# A nanobody against a Kitasatospora carrier domain

A serine at the start of a helix is the landmark of this site on the carrier domain-containing protein from Kitasatospora. Leucines and acidic residues follow it along the helix, and a loop bearing a tyrosine runs nearby.

Target sequence: MTDQPAQTSPLHLRVAEMAVAASDGSLPLDGVVAGTATFADFGMSSLSFLRLIDSLENEFGIYVDLEEAAGTLTTVDGLLRYMDGQGIDVHAG

Starting nanobody: QVQLVETGGGLVQPGGSLRLSCTASGFTFSPNLITWYRQAPGKQRELVAVINVLIGDANYTDSVRGRFTISRDNTKNMVYLQMNSLKPEDTAVYYCNVGTRRSWGQGTQVTVSS

Here is the predicted structure of the unmutated complex.
Amino acid sequence: MTDQPAQTSPLHLRVAEMAVAASDGSLPLDGVVAGTATFADFGMSSLSFLRLIDSLENEFGIYVDLEEAAGTLTTVDGLLRYMDGQGIDVHAG
Amino acid sequence: QVQLVETGGGLVQPGGSLRLSCTASGFTFSPNLITWYRQAPGKQRELVAVINVLIGDANYTDSVRGRFTISRDNTKNMVYLQMNSLKPEDTAVYYCNVGTRRSWGQGTQVTVSS
Repeated sequence: MTDQPAQTSPLHLRVAEMAVAASDGSLPLDGVVAGTATFADFGMSSLSFLRLIDSLENEFGIYVDLEEAAGTLTTVDGLLRYMDGQGIDVHAG
Repeated sequence: QVQLVETGGGLVQPGGSLRLSCTASGFTFSPNLITWYRQAPGKQRELVAVINVLIGDANYTDSVRGRFTISRDNTKNMVYLQMNSLKPEDTAVYYCNVGTRRSWGQGTQVTVSS
């Protein structure tokens, strides 16, 4: 699956907004949408990251295993790829 | 296979304190993140506190910051949540977790009521 950071789907934007909300607004939305650096590079704390994961699980009814997903949940595109593997249609609006 | 056992819950009056304990069994297990969550009736499970054992950093959700303290006792393989100045809105079942997110203990009930 090819990442498309310059093309923003409705779901890509929603997940980016969820990441910013989980950080109480501390992450830069434009940078998160663009996906040119990781959440940690933008300063996301472990608490904020886990809040994001919890939000994704609640919103989309998925189950995230952090041991299984190690190293892949660092950007919005990484989250979308993981969600796609869980059966979420990440290309729909 | 990790098994998590939460203890220390109970009924307390507002302003009271409780110390919750979490024992992770299933043997040699050293997670990077150790968390406490809580779930009130009719609400979603929410993150309360996390300790990152690699950097020694602890973080708390705003509603408990300054009142709750997460800590670890490596000599006993125990994690604690010290809860002070308890409020009725802290009433919930409290769970600890160690990163698997597929295996949750039964939790321990905390009820704050006059």

The structures were modelled rather than measured, so every effect on binding is a prediction. Numbering is sequential along each chain and follows no antibody scheme. Each variant was built on the incumbent, the best design up to that point.

## CDR2 and the start of the helix

The first replacement, A58S, changed a CDR2 alanine that had no stable contact with the target. It was predicted to be beneficial and was carried forward. Ser58 made no stable contact either, so the contacts did not explain the gain.

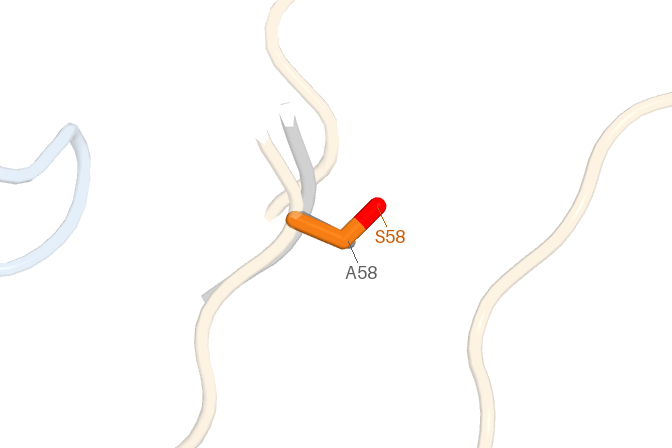
A58S, with the old binder laid onto the new pose and no target residue near enough to draw; close-ups show old side chains in gray, new ones in orange and target residues in blue. In every panel, a dashed line is a polar contact in that particular model; the discussion ignores those that don't recur across predictions.

Next door, N59M replaced an asparagine that rested against target Leu47. Predicted affinity was much lower, and the variant could not be placed reliably on the target. A long, nonpolar methionine may have fitted poorly beside the helix.

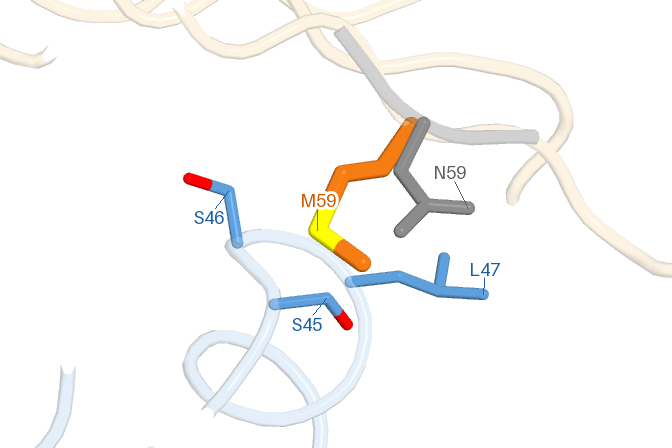
N59M laid onto the earlier design's pose, with target Ser45, Ser46 and Leu47.

N59S changed the same asparagine, together with V98S at a CDR3 valine that only grazed target Glu67. Predicted affinity was higher, and this variant became the incumbent. Ser59 hydrogen-bonded to the backbone of target Leu47. Binder Ser98 and Thr100 settled against Glu67, which also gained hydrogen bonds from the backbones of binder Leu33 and Gly99. Small polar side chains may have allowed a closer approach, though neither replacement was tested alone.

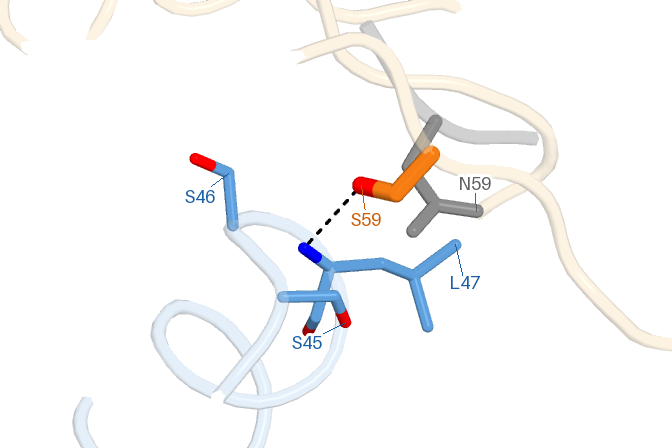
N59S beside target Ser45, Ser46 and Leu47.

Binder Asp57 hydrogen-bonded to the backbone and side chain of target Ser46, and D57L put a leucine in its place. The change was predicted to be strongly deleterious. No dependable pose emerged, probably because leucine's side chain cannot accept hydrogen bonds.

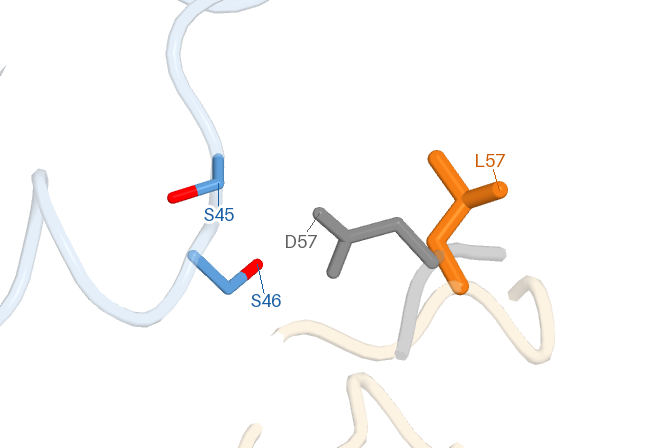
D57L laid onto the earlier design's pose, with target Ser45 and Ser46.

D57E lengthened that partner of Ser46 by a methylene group. Predicted affinity was lower. Glu57 kept the bonds to Ser46 and touched target Ser45, while binder Ser98 gained a hydrogen bond to Glu67. However, binder Asn32 and Leu33 lost their backbone bonds to Glu67, and Leu33 left target Leu66. Accommodating the longer acid may have shifted the nanobody.

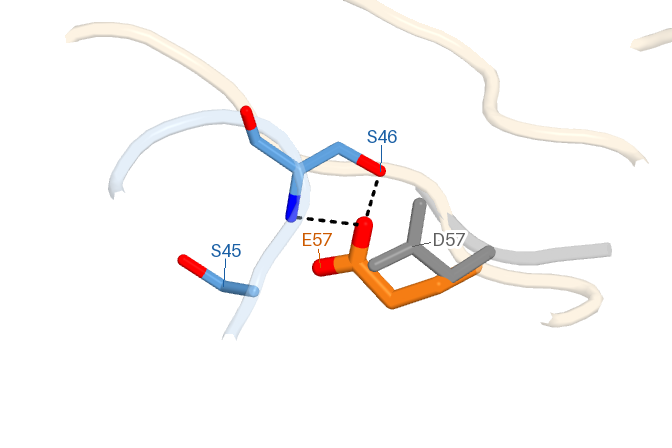
D57E beside target Ser45 and Ser46.

## CDR3, the acidic patch and the serine

G99F and R102F came together in CDR3. The backbone of Gly99 had hydrogen-bonded to target Glu67 and to the backbone of Leu66, while Arg102 lay against target Tyr63. The pair was predicted to be highly deleterious and gave no convincing complex. A ring at position 99 may have obstructed the backbone pairing, although the loss of Arg102 could also have mattered.

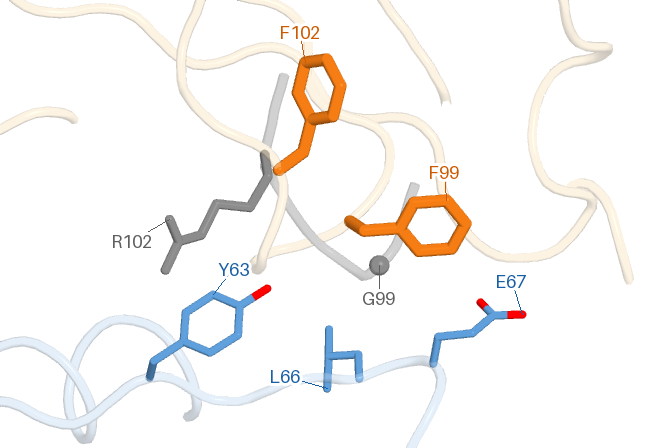
G99F and R102F with target Tyr63, Leu66 and Glu67.

Another variant combined I55T with R101Q. Ile55 had touched target Ala40, and Arg101 had formed salt bridges with target Asp54 and Glu57 and a hydrogen bond to the Val64 backbone. Predicted affinity was far lower, with the binding mode unresolved. Neutral glutamine cannot form salt bridges, a plausible cause that could not be separated from the change at position 55.

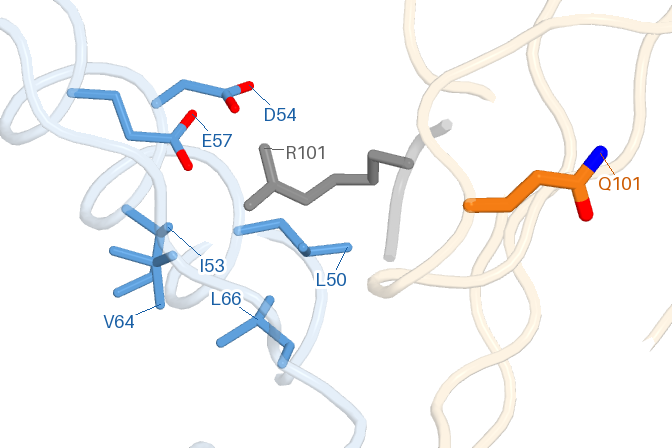
R101Q laid onto the earlier design's pose, with target Leu50, Ile53, Asp54, Glu57, Val64 and Leu66.

Back in CDR2, D57V exchanged the aspartate that held target Ser46 for valine. This was predicted to be strongly deleterious, and the model found no reliable placement. Like leucine, valine offers no side-chain acceptor, which may be why both fared worse than glutamate.

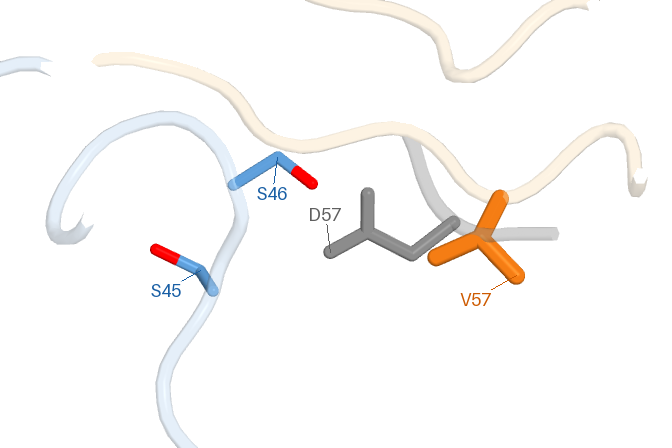
D57V laid onto the earlier design's pose, with target Ser45 and Ser46.

G99N added a side chain to the glycine whose backbone bonded to target Leu66 and Glu67. The result was a much lower predicted affinity. Asn99 only brushed those residues, binder Asn32 and Leu33 lost their bonds to Glu67, and Leu33 lost contact with Leu66. The close approach to this loop seemed to need glycine's small size or flexibility.

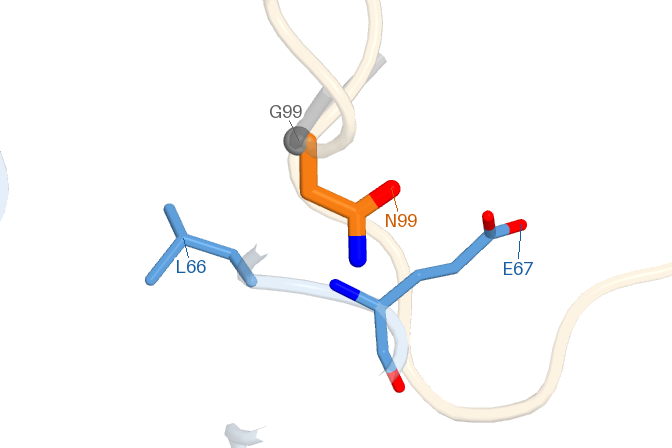
G99N beside target Leu66 and Glu67.

V50N was paired with R101N. Binder Val50 had sat against target Ser46, Leu47 and Leu50, while Arg101 engaged Asp54, Glu57 and the Val64 backbone. Together they were predicted to be severely deleterious, leaving no trustworthy pose. A polar amide facing leucines and a missing charge facing acids could each have contributed.

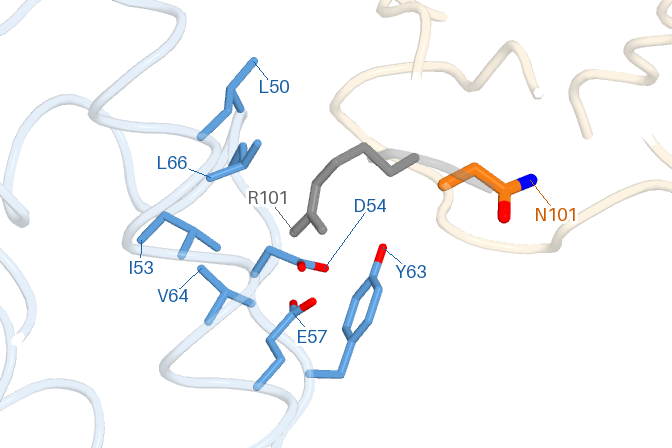
R101N with target Leu50, Ile53, Asp54, Glu57, Tyr63, Val64 and Leu66.

T100H and R101L altered adjacent residues. Thr100 had touched target Glu67 and bonded through its backbone to Tyr63, next to the salt bridges of Arg101. Predicted affinity was far below the incumbent's, and the complex was poorly defined. Every variant lacking Arg101 had behaved this way, which suggested that its charge mattered, but each also carried another replacement.

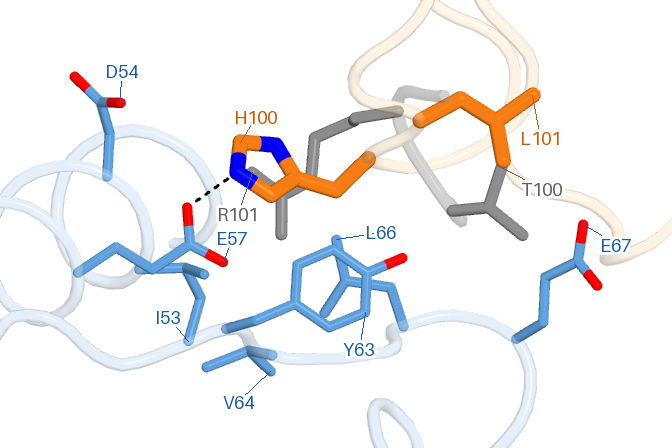
T100H and R101L with target Ile53, Asp54, Glu57, Tyr63, Val64, Leu66 and Glu67.

## CDR1 and the rim of the site

L33K and T100Y changed the leucine that contacted target Leu66 and Glu67 and the threonine that contacted Tyr63 and Glu67. The combination was predicted to be strongly deleterious, and no secure pose was found. Either a charge beside Leu66 or a bulky ring against the loop might have been responsible.

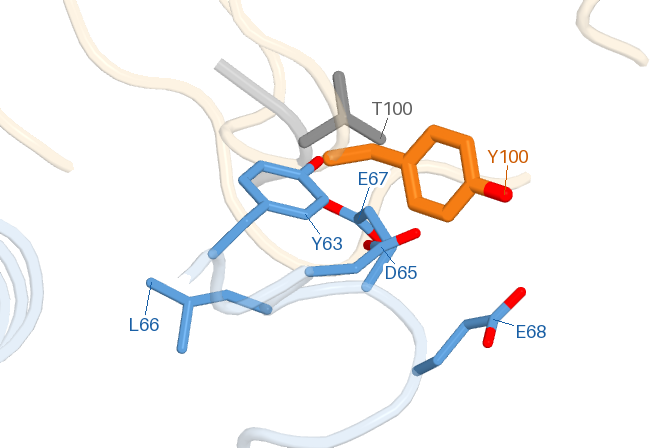
T100Y laid onto the earlier design's pose, with target Tyr63, Asp65, Leu66, Glu67 and Glu68.

S30R in CDR1 and V53S in CDR2 replaced residues with no persistent target contact. The pair was predicted to be beneficial and became part of the incumbent. Neither new residue made a persistent contact, but the binder rearranged around target Glu67: Phe29 came to rest on it and Ser98 hydrogen-bonded to it, while the backbone bonds from Asn32, Leu33 and Gly99 disappeared. Added positive charge near an acidic target, or altered loop shape, may have helped, but neither replacement could be credited alone.

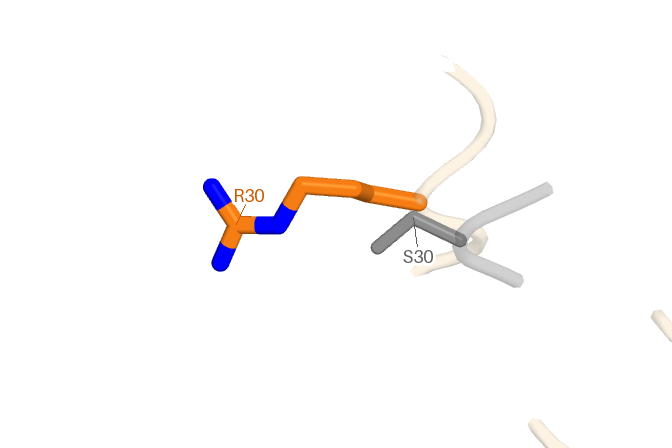
S30R, with no target residue near enough to draw.

L33K was then made by itself, in an incumbent where Leu33 no longer touched the target consistently. Predicted affinity was much lower, and the nanobody could not be placed with confidence. Lost contacts did not explain this. Leucine may have supported the binder's loops, or lysine may have brought a charge too near the target's nonpolar surface.

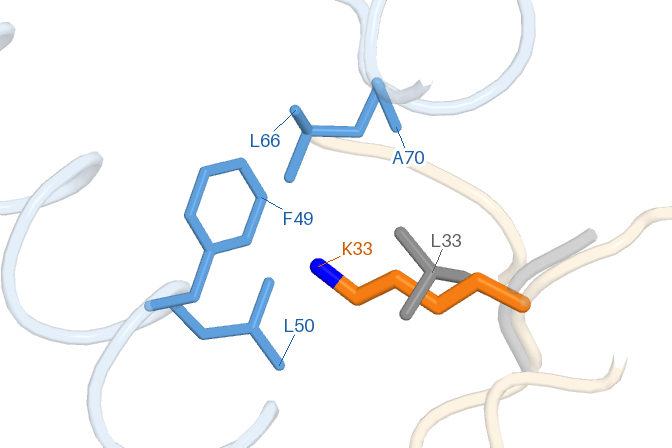
L33K laid onto the earlier design's pose, with target Phe49, Leu50, Leu66 and Ala70.

## The target backbone at Ser46 and Leu66

D57T and G99S changed the aspartate bonded to target Ser46 and the glycine paired with the Leu66 backbone. This variant was predicted to be highly deleterious and had no reliable pose. Threonine lacks the carboxylate, and even serine may have crowded position 99, so either could have accounted for the loss.

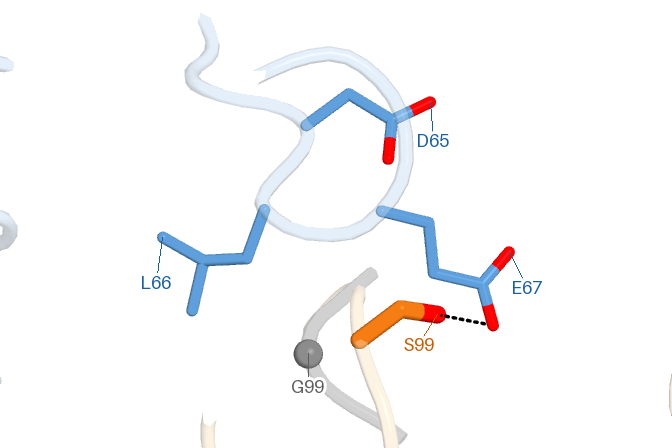
G99S beside target Asp65, Leu66 and Glu67.

G99Y put a tyrosine at the same backbone pairing with Leu66. Predicted affinity was far lower. Tyr99 lay against target Leu50, Ile53, Asp54 and Leu66 and hydrogen-bonded to the side chain and backbone of Asp54. Yet the pairing with Leu66 was gone, as were the contacts of binder Leu47 with target Leu50, Ile55 with Ala40, and Ser98's hydrogen bond to Glu67. The ring apparently won its contacts by displacing other parts of the interface.

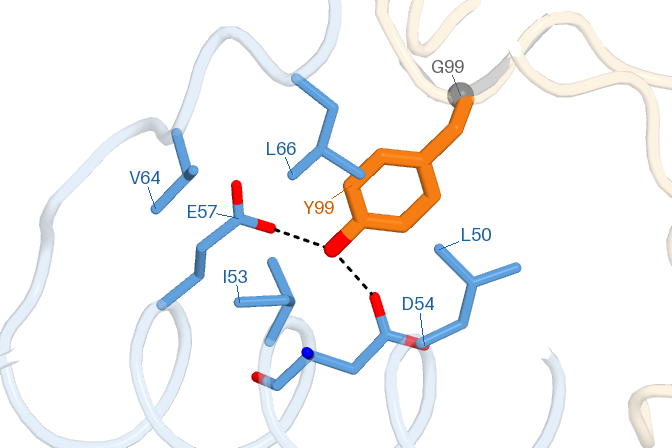
G99Y, with the old binder laid onto the new pose, beside target Leu50, Ile53, Asp54, Glu57, Val64 and Leu66.

## The whole interface

The best design carried S30R, V53S, A58S, N59S and V98S. Its predicted affinity was much higher than that of the start, and its interface was modelled with moderate confidence.

Final nanobody: QVQLVETGGGLVQPGGSLRLSCTASGFTFRPNLITWYRQAPGKQRELVAVINSLIGDSSYTDSVRGRFTISRDNTKNMVYLQMNSLKPEDTAVYYCNSGTRRSWGQGTQVTVSS

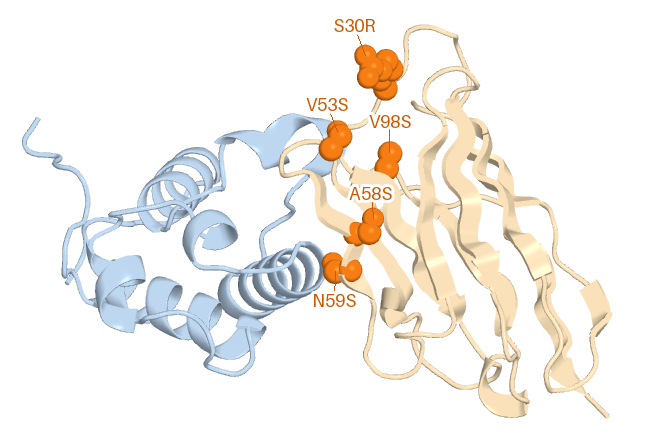
The final complex, with the target in pale blue, the binder in pale orange and side chains that differ from the start as orange spheres.

Along the target helix, the predictions favored an acid at binder position 57 for Ser46, with aspartate preferred over glutamate. The favored designs kept nonpolar binder Leu47 and Val50 against target Leu47 and Leu50, and Arg101 against Asp54 and Glu57, although no variant isolated these roles. At the target loop, the predictions favored Gly99 for backbone pairing with Leu66. Serines at binder positions 59 and 98, facing target Leu47 and Glu67, were favored as a pair. The predictions argued against nonpolar residues at 57, methionine at 59, lysine at 33 and added bulk at 99, even when that bulk made new contacts.